User: The target is a type II toxin-antitoxin system VapC family toxin from Cyclobacterium.

Target sequence: MKYLIDTHILLWYMVGDNRITQDTQTKIENIDNTVFLSNASLWEIAIKLNIGKLKLKGSLTDLEEYLNQKGFIILEFNFEDLETLQTLPFHHQDPFDRMIVSQAKSKSLEIITNDIQVLKYFG

Starting antibody Fv, numbered sequentially along each chain: VH: QVQLVQSGAEVKKPGASVKVSCKASGYTFTDYFLSWVRQAPGQGLEWMGWINPKRGTANYAQKLQGRVTMTTDTSTSTAYMELRSLRSDDTAVYYCARLLGRFSLLFLLWGRGTLVTVSS VL: DIQMTQSPSSVSASVGDRVTITCRASQGFHDDLAWYQQKPGKAPKLLIYAADNLQSGVPSRFSGSGSGTDFTLTISSLQPEDFATYYCQQDDNGDDTFGGGTKVEIK

Predicted starting complex, target first:
Amino acid sequence: MKYLIDTHILLWYMVGDNRITQDTQTKIENIDNTVFLSNASLWEIAIKLNIGKLKLKGSLTDLEEYLNQKGFIILEFNFEDLETLQTLPFHHQDPFDRMIVSQAKSKSLEIITNDIQVLKYFG
Amino acid sequence: QVQLVQSGAEVKKPGASVKVSCKASGYTFTDYFLSWVRQAPGQGLEWMGWINPKRGTANYAQKLQGRVTMTTDTSTSTAYMELRSLRSDDTAVYYCARLLGRFSLLFLLWGRGTLVTVSS
Amino acid sequence: DIQMTQSPSSVSASVGDRVTITCRASQGFHDDLAWYQQKPGKAPKLLIYAADNLQSGVPSRFSGSGSGTDFTLTISSLQPEDFATYYCQQDDNGDDTFGGGTKVEIK
């Protein structure tokens, strides 16, 4: 299976937060699955660290090494993703979530999220 | 299972040094930062510093700069905290603690503590 | 530098009582505040993380709340095993800060 995880799922996984479900953790850790992570999530994390809304132990270099070690495939957005974003309905206004949704749709990836607003795009 | 086993209690005189060990088991030692926290009798918790076992780098509390050294031995999965130039107000229980997750700020797993008594 | 002010320093209570402990940060930095329980002669145990999330295995009578500078730990119905000292903690960019503690004693 090919999954795209959202920013909150990544954060919960990285810090050991119990809010990540066992099912989601199994999907991430199963070697037969391909798990993608959007550049939009990394950008959101960097902003939150800069403004103090997020704290993590270690550096962004440590995070990059961890993502590579765990086998996450980082997606860069392209014009097909932007075309999808341009036509995306406004269920909410979060620009990072909307980019992630656009990538999941244009690349036919199954999104992993707990956000009801994000799920509306796939309903 | 997952454990942090600390060395036994020590009695020291003022001016001496103490080196407390913390042996980790049941997890990948280099994947988690370790912190040292101390507690004087009847007092609260005082953070002393942390060490990254993967890189061997440490960060110390300002009050202890110059007196404390934290090291690791990855071949034995053991962390060490050395406190030099001991004073009577260094009498405390010294804990090692592992963080909740790789990037977490929180202490999930604590050692049982090592009592260090500094008396003349 | 964040300073954590915890109150009260002690509380005397009976089994079944509701106990509330507060923690105030000197500045509103982030809401990643933790609560720990420490029983005599034992190491601290994590109860609450991110201000209001229960750690696995912690009884539901424990709850946390608050944001910004003011945070609260509540024990809805005190049990005999809850007599302990409680500490709040917040990390300020690599320097961890603990509150002074609140001792919960049997009345």

All structures and outcomes here are computed predictions, not assay measurements.

What does the first step, VL H30→M/Y49→F, do?

Model: It is expected to hurt badly. In the starting design, VL H30 rests against target K55, while framework residue VL Y49 hydrogen-bonds to target D17 and the backbone of N18. The variant cannot be placed reliably. Losing the tyrosine hydroxyl may matter, but either edit could be responsible.

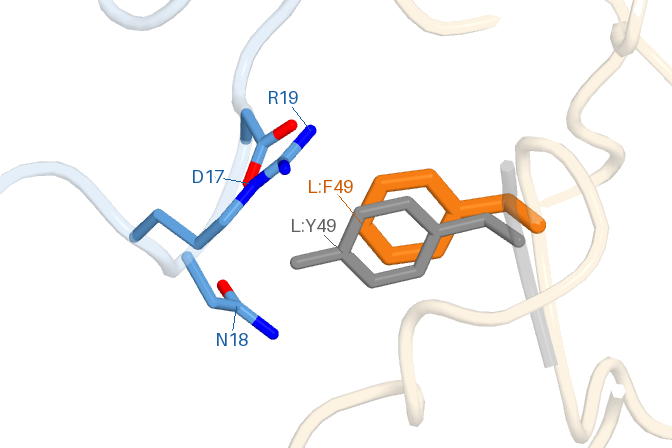
VL Y49→F overlaid on the earlier pose near target D17, N18 and R19, with the old side chain gray, the new one orange and target residues blue. These views use one predicted model apiece and draw its polar contacts as dashes; the text follows the consensus of the predictions, so the two can differ.

User: What about VH R55→Y with VL Q55→Y?

Model: That pair is expected to hurt. VH R55, in CDR-H2, forms salt bridges with target D62 and E65, while VL Q55 only grazes target N18. The new pose is uncertain, but a neutral tyrosine cannot replace those charge pairs, a plausible cost.

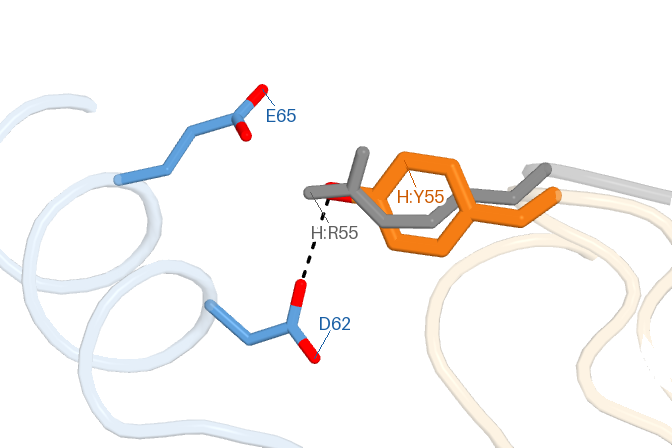
VH R55→Y beside target D62 and E65.

User: And VH S104→K with VL F29→A?

Model: This step is also expected to hurt. VH S104 sits against target V15, and VL F29 against target K55. Lysine may crowd the valine, and alanine gives up an aromatic ring, though no dependable pose supports either explanation.

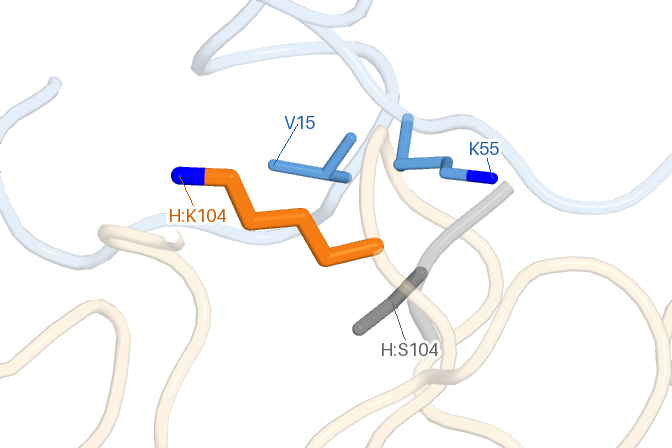
VH S104→K overlaid on the earlier pose, with target V15 and K55.

User: How does VH D31→N with VL Q55→E fare?

Model: The edits are expected to hurt. VH D31 has no lasting target contact, and VL Q55 hardly reaches target N18. The variant's placement is unclear, and these sparse contacts don't explain the result.

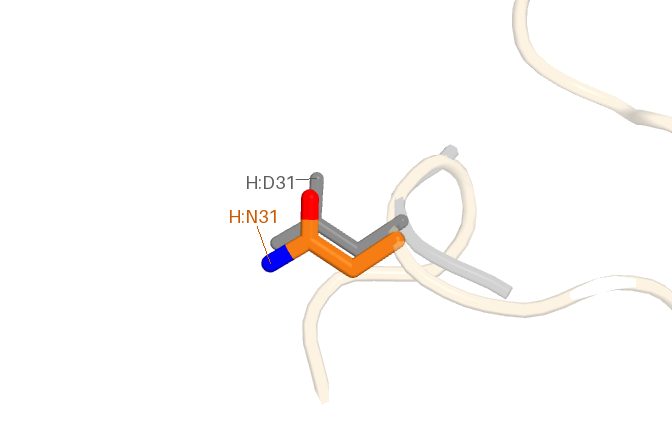
VH D31→N overlaid on the earlier pose, with no target residue close enough to draw.

User: What happens with VH L100→K?

Model: It is expected to help, and becomes the baseline. This CDR-H3 leucine only brushes target V15 and G16. Lysine lies against G16 and hydrogen-bonds to its backbone and to target N18, suggesting that a long, polar-tipped side chain suits this loop. VH F103 also gains a backbone hydrogen bond with target M14, while VL S56 loses its bond to N18.

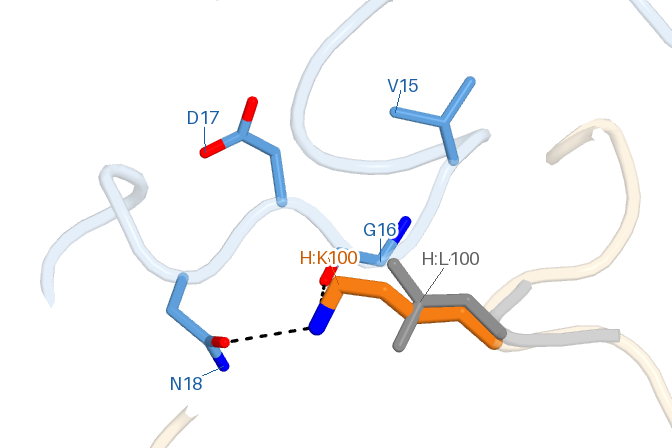
VH L100→K beside target V15, G16, D17 and N18.

User: Next is VH L99→Y with VL Q55→E.

Model: Together they are expected to help greatly, and both join the baseline. VH Y99 lies against target K57 as leucine did, perhaps offering the lysine a broader surface. VL E55 turns a glancing contact with target N18 into a hydrogen bond, and VH D31 gains a salt bridge with target K70. Neither edit can take sole credit, especially as VL Q55→E also appears in an unfavorable pair.

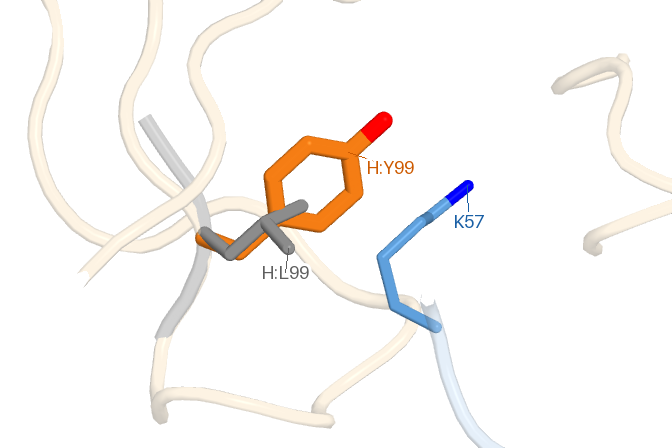
VH L99→Y beside target K57.

User: What about VH W50→S/S104→V?

Model: These are expected to hurt severely. In the baseline, VH W50 leans on target K57 and VH S104 on target V15. Removing the large ring could leave K57 less enclosed, and branched valine might fit poorly, but the variant's pose is too uncertain to tell.

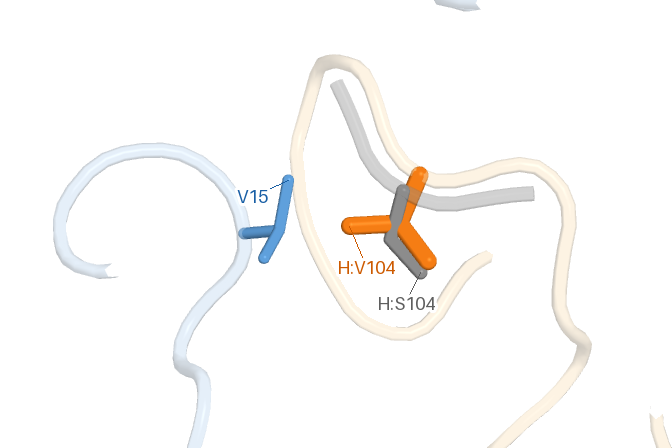
VH S104→V beside target V15.

User: And VH F103→D alone?

Model: It is expected to hurt a great deal. The phenylalanine nestles among target M14, L56, D62, L63 and Y66, and its backbone hydrogen-bonds with target M14 and K57. No trustworthy pose emerges with aspartate, which would probably underfill this largely hydrophobic pocket and put a negative charge near D62.

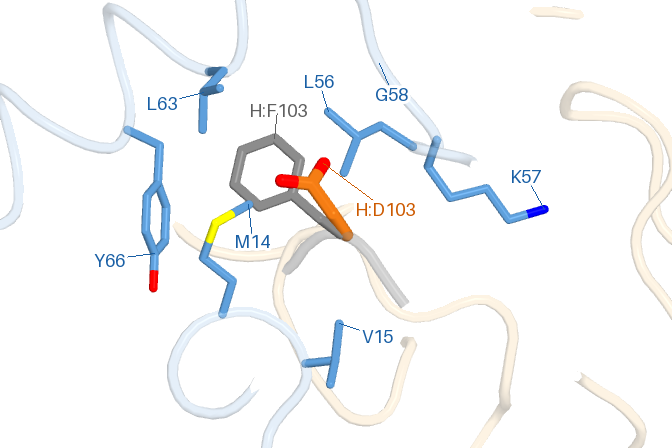
VH F103→D among target M14, V15, L56, K57, G58, L63 and Y66.

User: What does VH R102→E/L105→T do?

Model: This pair is expected to help, so both edits enter the baseline. VH position 102 swaps a salt bridge with target D62 for one with target K70, keeping its contact with Y66 and backbone bond with M14. The smaller VH T105 still touches target K55 and L56 but leaves K57.

Elsewhere, VL D91 now touches K55 and the VL G94 backbone bonds to K57, while VH D31 loses target Q69 and K70. The benefit could come from either edit.

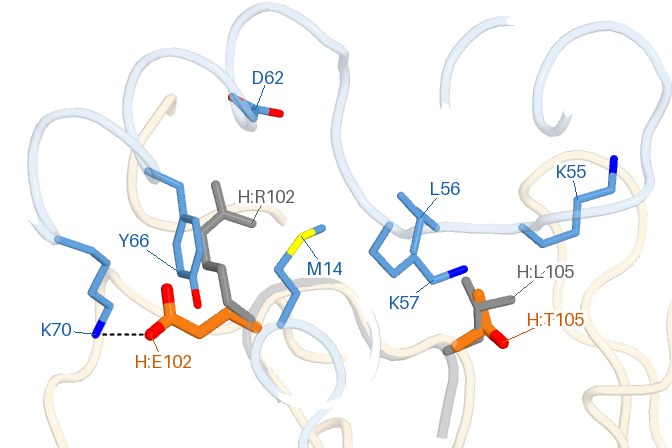
VH R102→E/L105→T with target M14, K55, L56, K57, D62, Y66 and K70.

User: Then VH E102→V with VL G94→Q?

Model: That step is expected to hurt. VH V102 retains target M14 and Y66 but cannot form the salt bridge with K70. VL Q94, in CDR-L3, loses the backbone bond to target K57. VL N93 picks up contacts with target K55, L56 and K57, but VL F29 loses K55 and VL D91 its bridge to K57. The lost charge pairs may outweigh the gains.

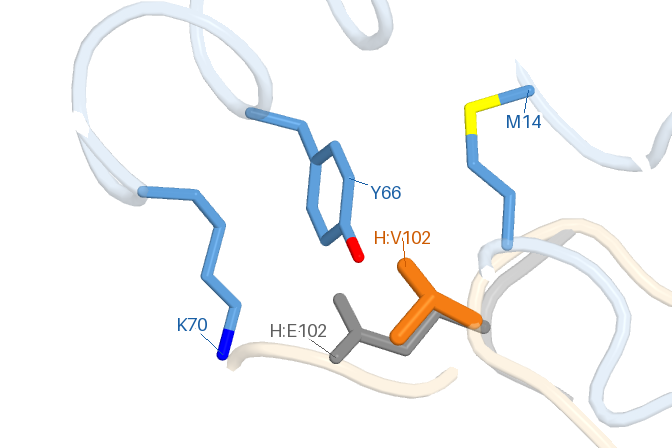
VH E102→V near target M14, Y66 and K70.

User: How about VL H30→Y?

Model: Tyrosine here is expected to hurt. The CDR-L1 histidine rests against target K53 and K55, whereas tyrosine keeps no consistent contact, and the bond from VL G94 to target K57 disappears. The larger ring may fit this spot poorly.

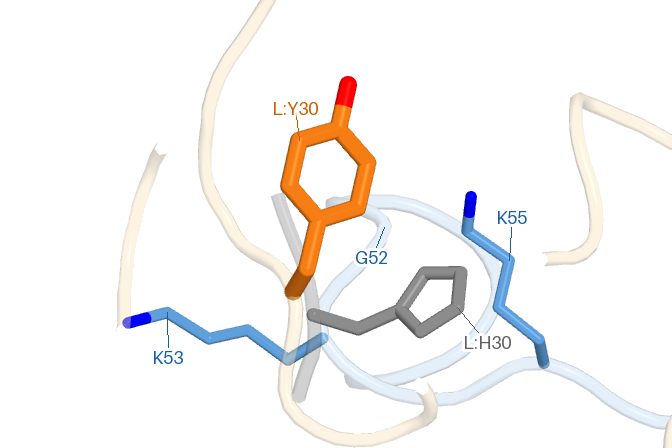
VL H30→Y near target G52, K53 and K55.

User: And VL Y49→S?

Model: It is expected to hurt sharply. Tyrosine both touches and hydrogen-bonds to target D17 and N18, and serine seems too short to do either. VL N53 and L54 gain bonds to N18, but VH K100 and VL E55 lose theirs, and VH F103 loses its bond to target M14. The tyrosine apparently supports its neighbors' contacts too.

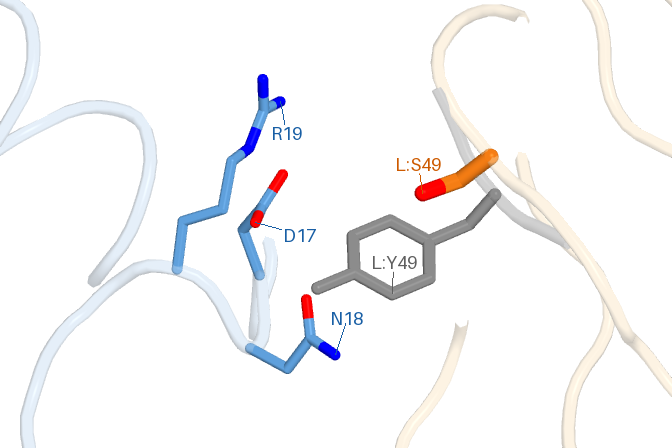
VL Y49→S near target D17, N18 and R19.

User: What about VH G101→S with VL Y49→P?

Model: The combination is expected to hurt heavily. VH G101 bonds backbone to backbone with target V15. Serine touches V15 and bonds to the backbones of target M14 and V15, but VL P49 gives up the tyrosine's hold on target D17 and N18. VH K100 also loses its N18 bond, and VH E102 its contacts with target M14 and Y66. Losing the tyrosine could account for much of this, so the serine's own effect is unclear.

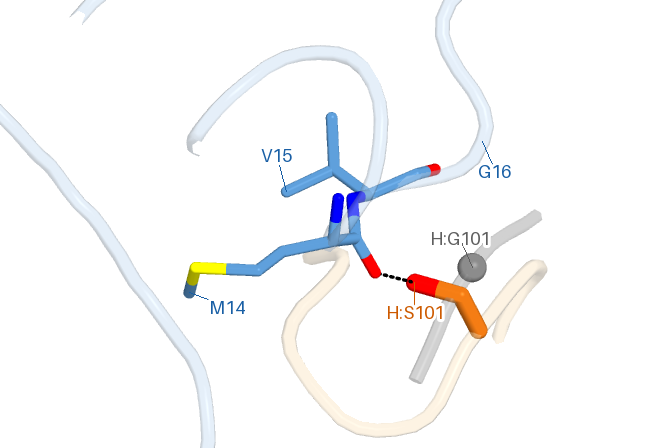
VH G101→S beside target M14, V15 and G16.

User: What does VL E55→Y do?

Model: It is expected to hurt substantially. The CDR-L2 glutamate hydrogen-bonds to target N18, which tyrosine merely skims. Although VH N52 gains a bond to target D62, VL Y49 loses its bond to target D17, VH K100 its packing against G16, and VH F103 its bond to M14. The bulky ring may unsettle this network.

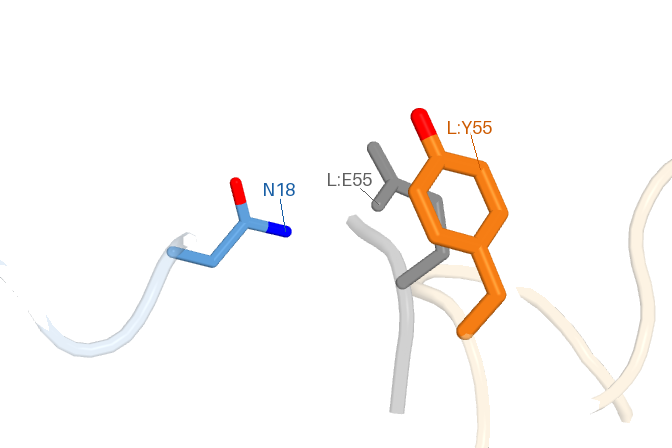
VL E55→Y beside target N18.

User: And VL Y49→L/N53→Y?

Model: These edits are expected to hurt by a wide margin. VL L49 scarcely reaches target D17, and the tyrosine's hydrogen bonds are gone. VL Y53 touches target N18 as well as R19, which asparagine already contacts, but this apparently fails to compensate. VH F103 again loses its bond to target M14.

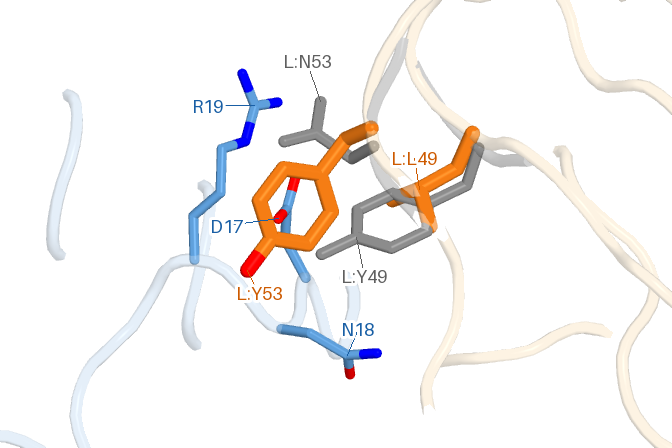
VL Y49→L/N53→Y near target D17, N18 and R19.

User: Which design is best overall, and what does this target want?

Model: The best carries VH L99→Y/L100→K/R102→E/L105→T and VL Q55→E. It is predicted to be far better than the start, with a confidently modelled interface.

Final sequences: VH: QVQLVQSGAEVKKPGASVKVSCKASGYTFTDYFLSWVRQAPGQGLEWMGWINPKRGTANYAQKLQGRVTMTTDTSTSTAYMELRSLRSDDTAVYYCARYKGEFSTLFLLWGRGTLVTVSS VL: DIQMTQSPSSVSASVGDRVTITCRASQGFHDDLAWYQQKPGKAPKLLIYAADNLESGVPSRFSGSGSGTDFTLTISSLQPEDFATYYCQQDDNGDDTFGGGTKVEIK

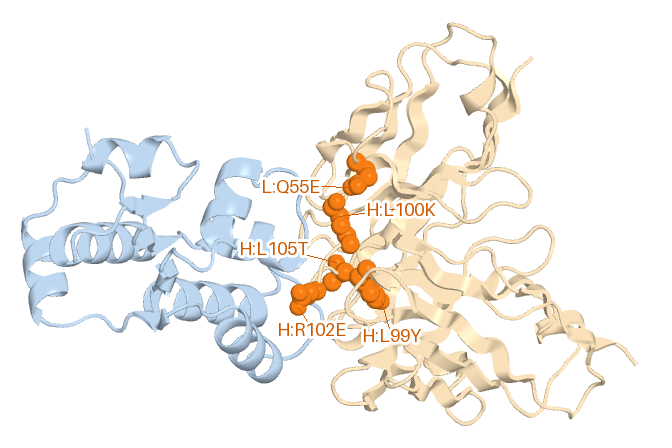
The whole final complex, with the target pale blue, the binder pale orange and side chains that differ from the start as orange spheres.

The predictions favor a hydrophobic aromatic ring at VH F103, filling the pocket around target M14, L56, L63 and Y66. At the target's G16 to N18 loop, they favor side chains with reach and hydrogen-bonding tips: VL Y49, VH K100 and VL E55. Compact VL H30 suits target K53 and K55.

Other preferences rest on paired edits or contacts alone. Target K57 is surrounded by the rings of VH F33, W50 and Y99 and the acids VL D91 and D96. Charges are matched, with VH R55 facing target D62 and E65, and VH E102 facing target K70. Small residues remain at VH S104 and T105.

The predictions argue against aspartate at VH 103, tyrosine at VL 30 or VL 55, and replacing VL Y49 with a side chain that cannot hydrogen-bond to target D17 and N18.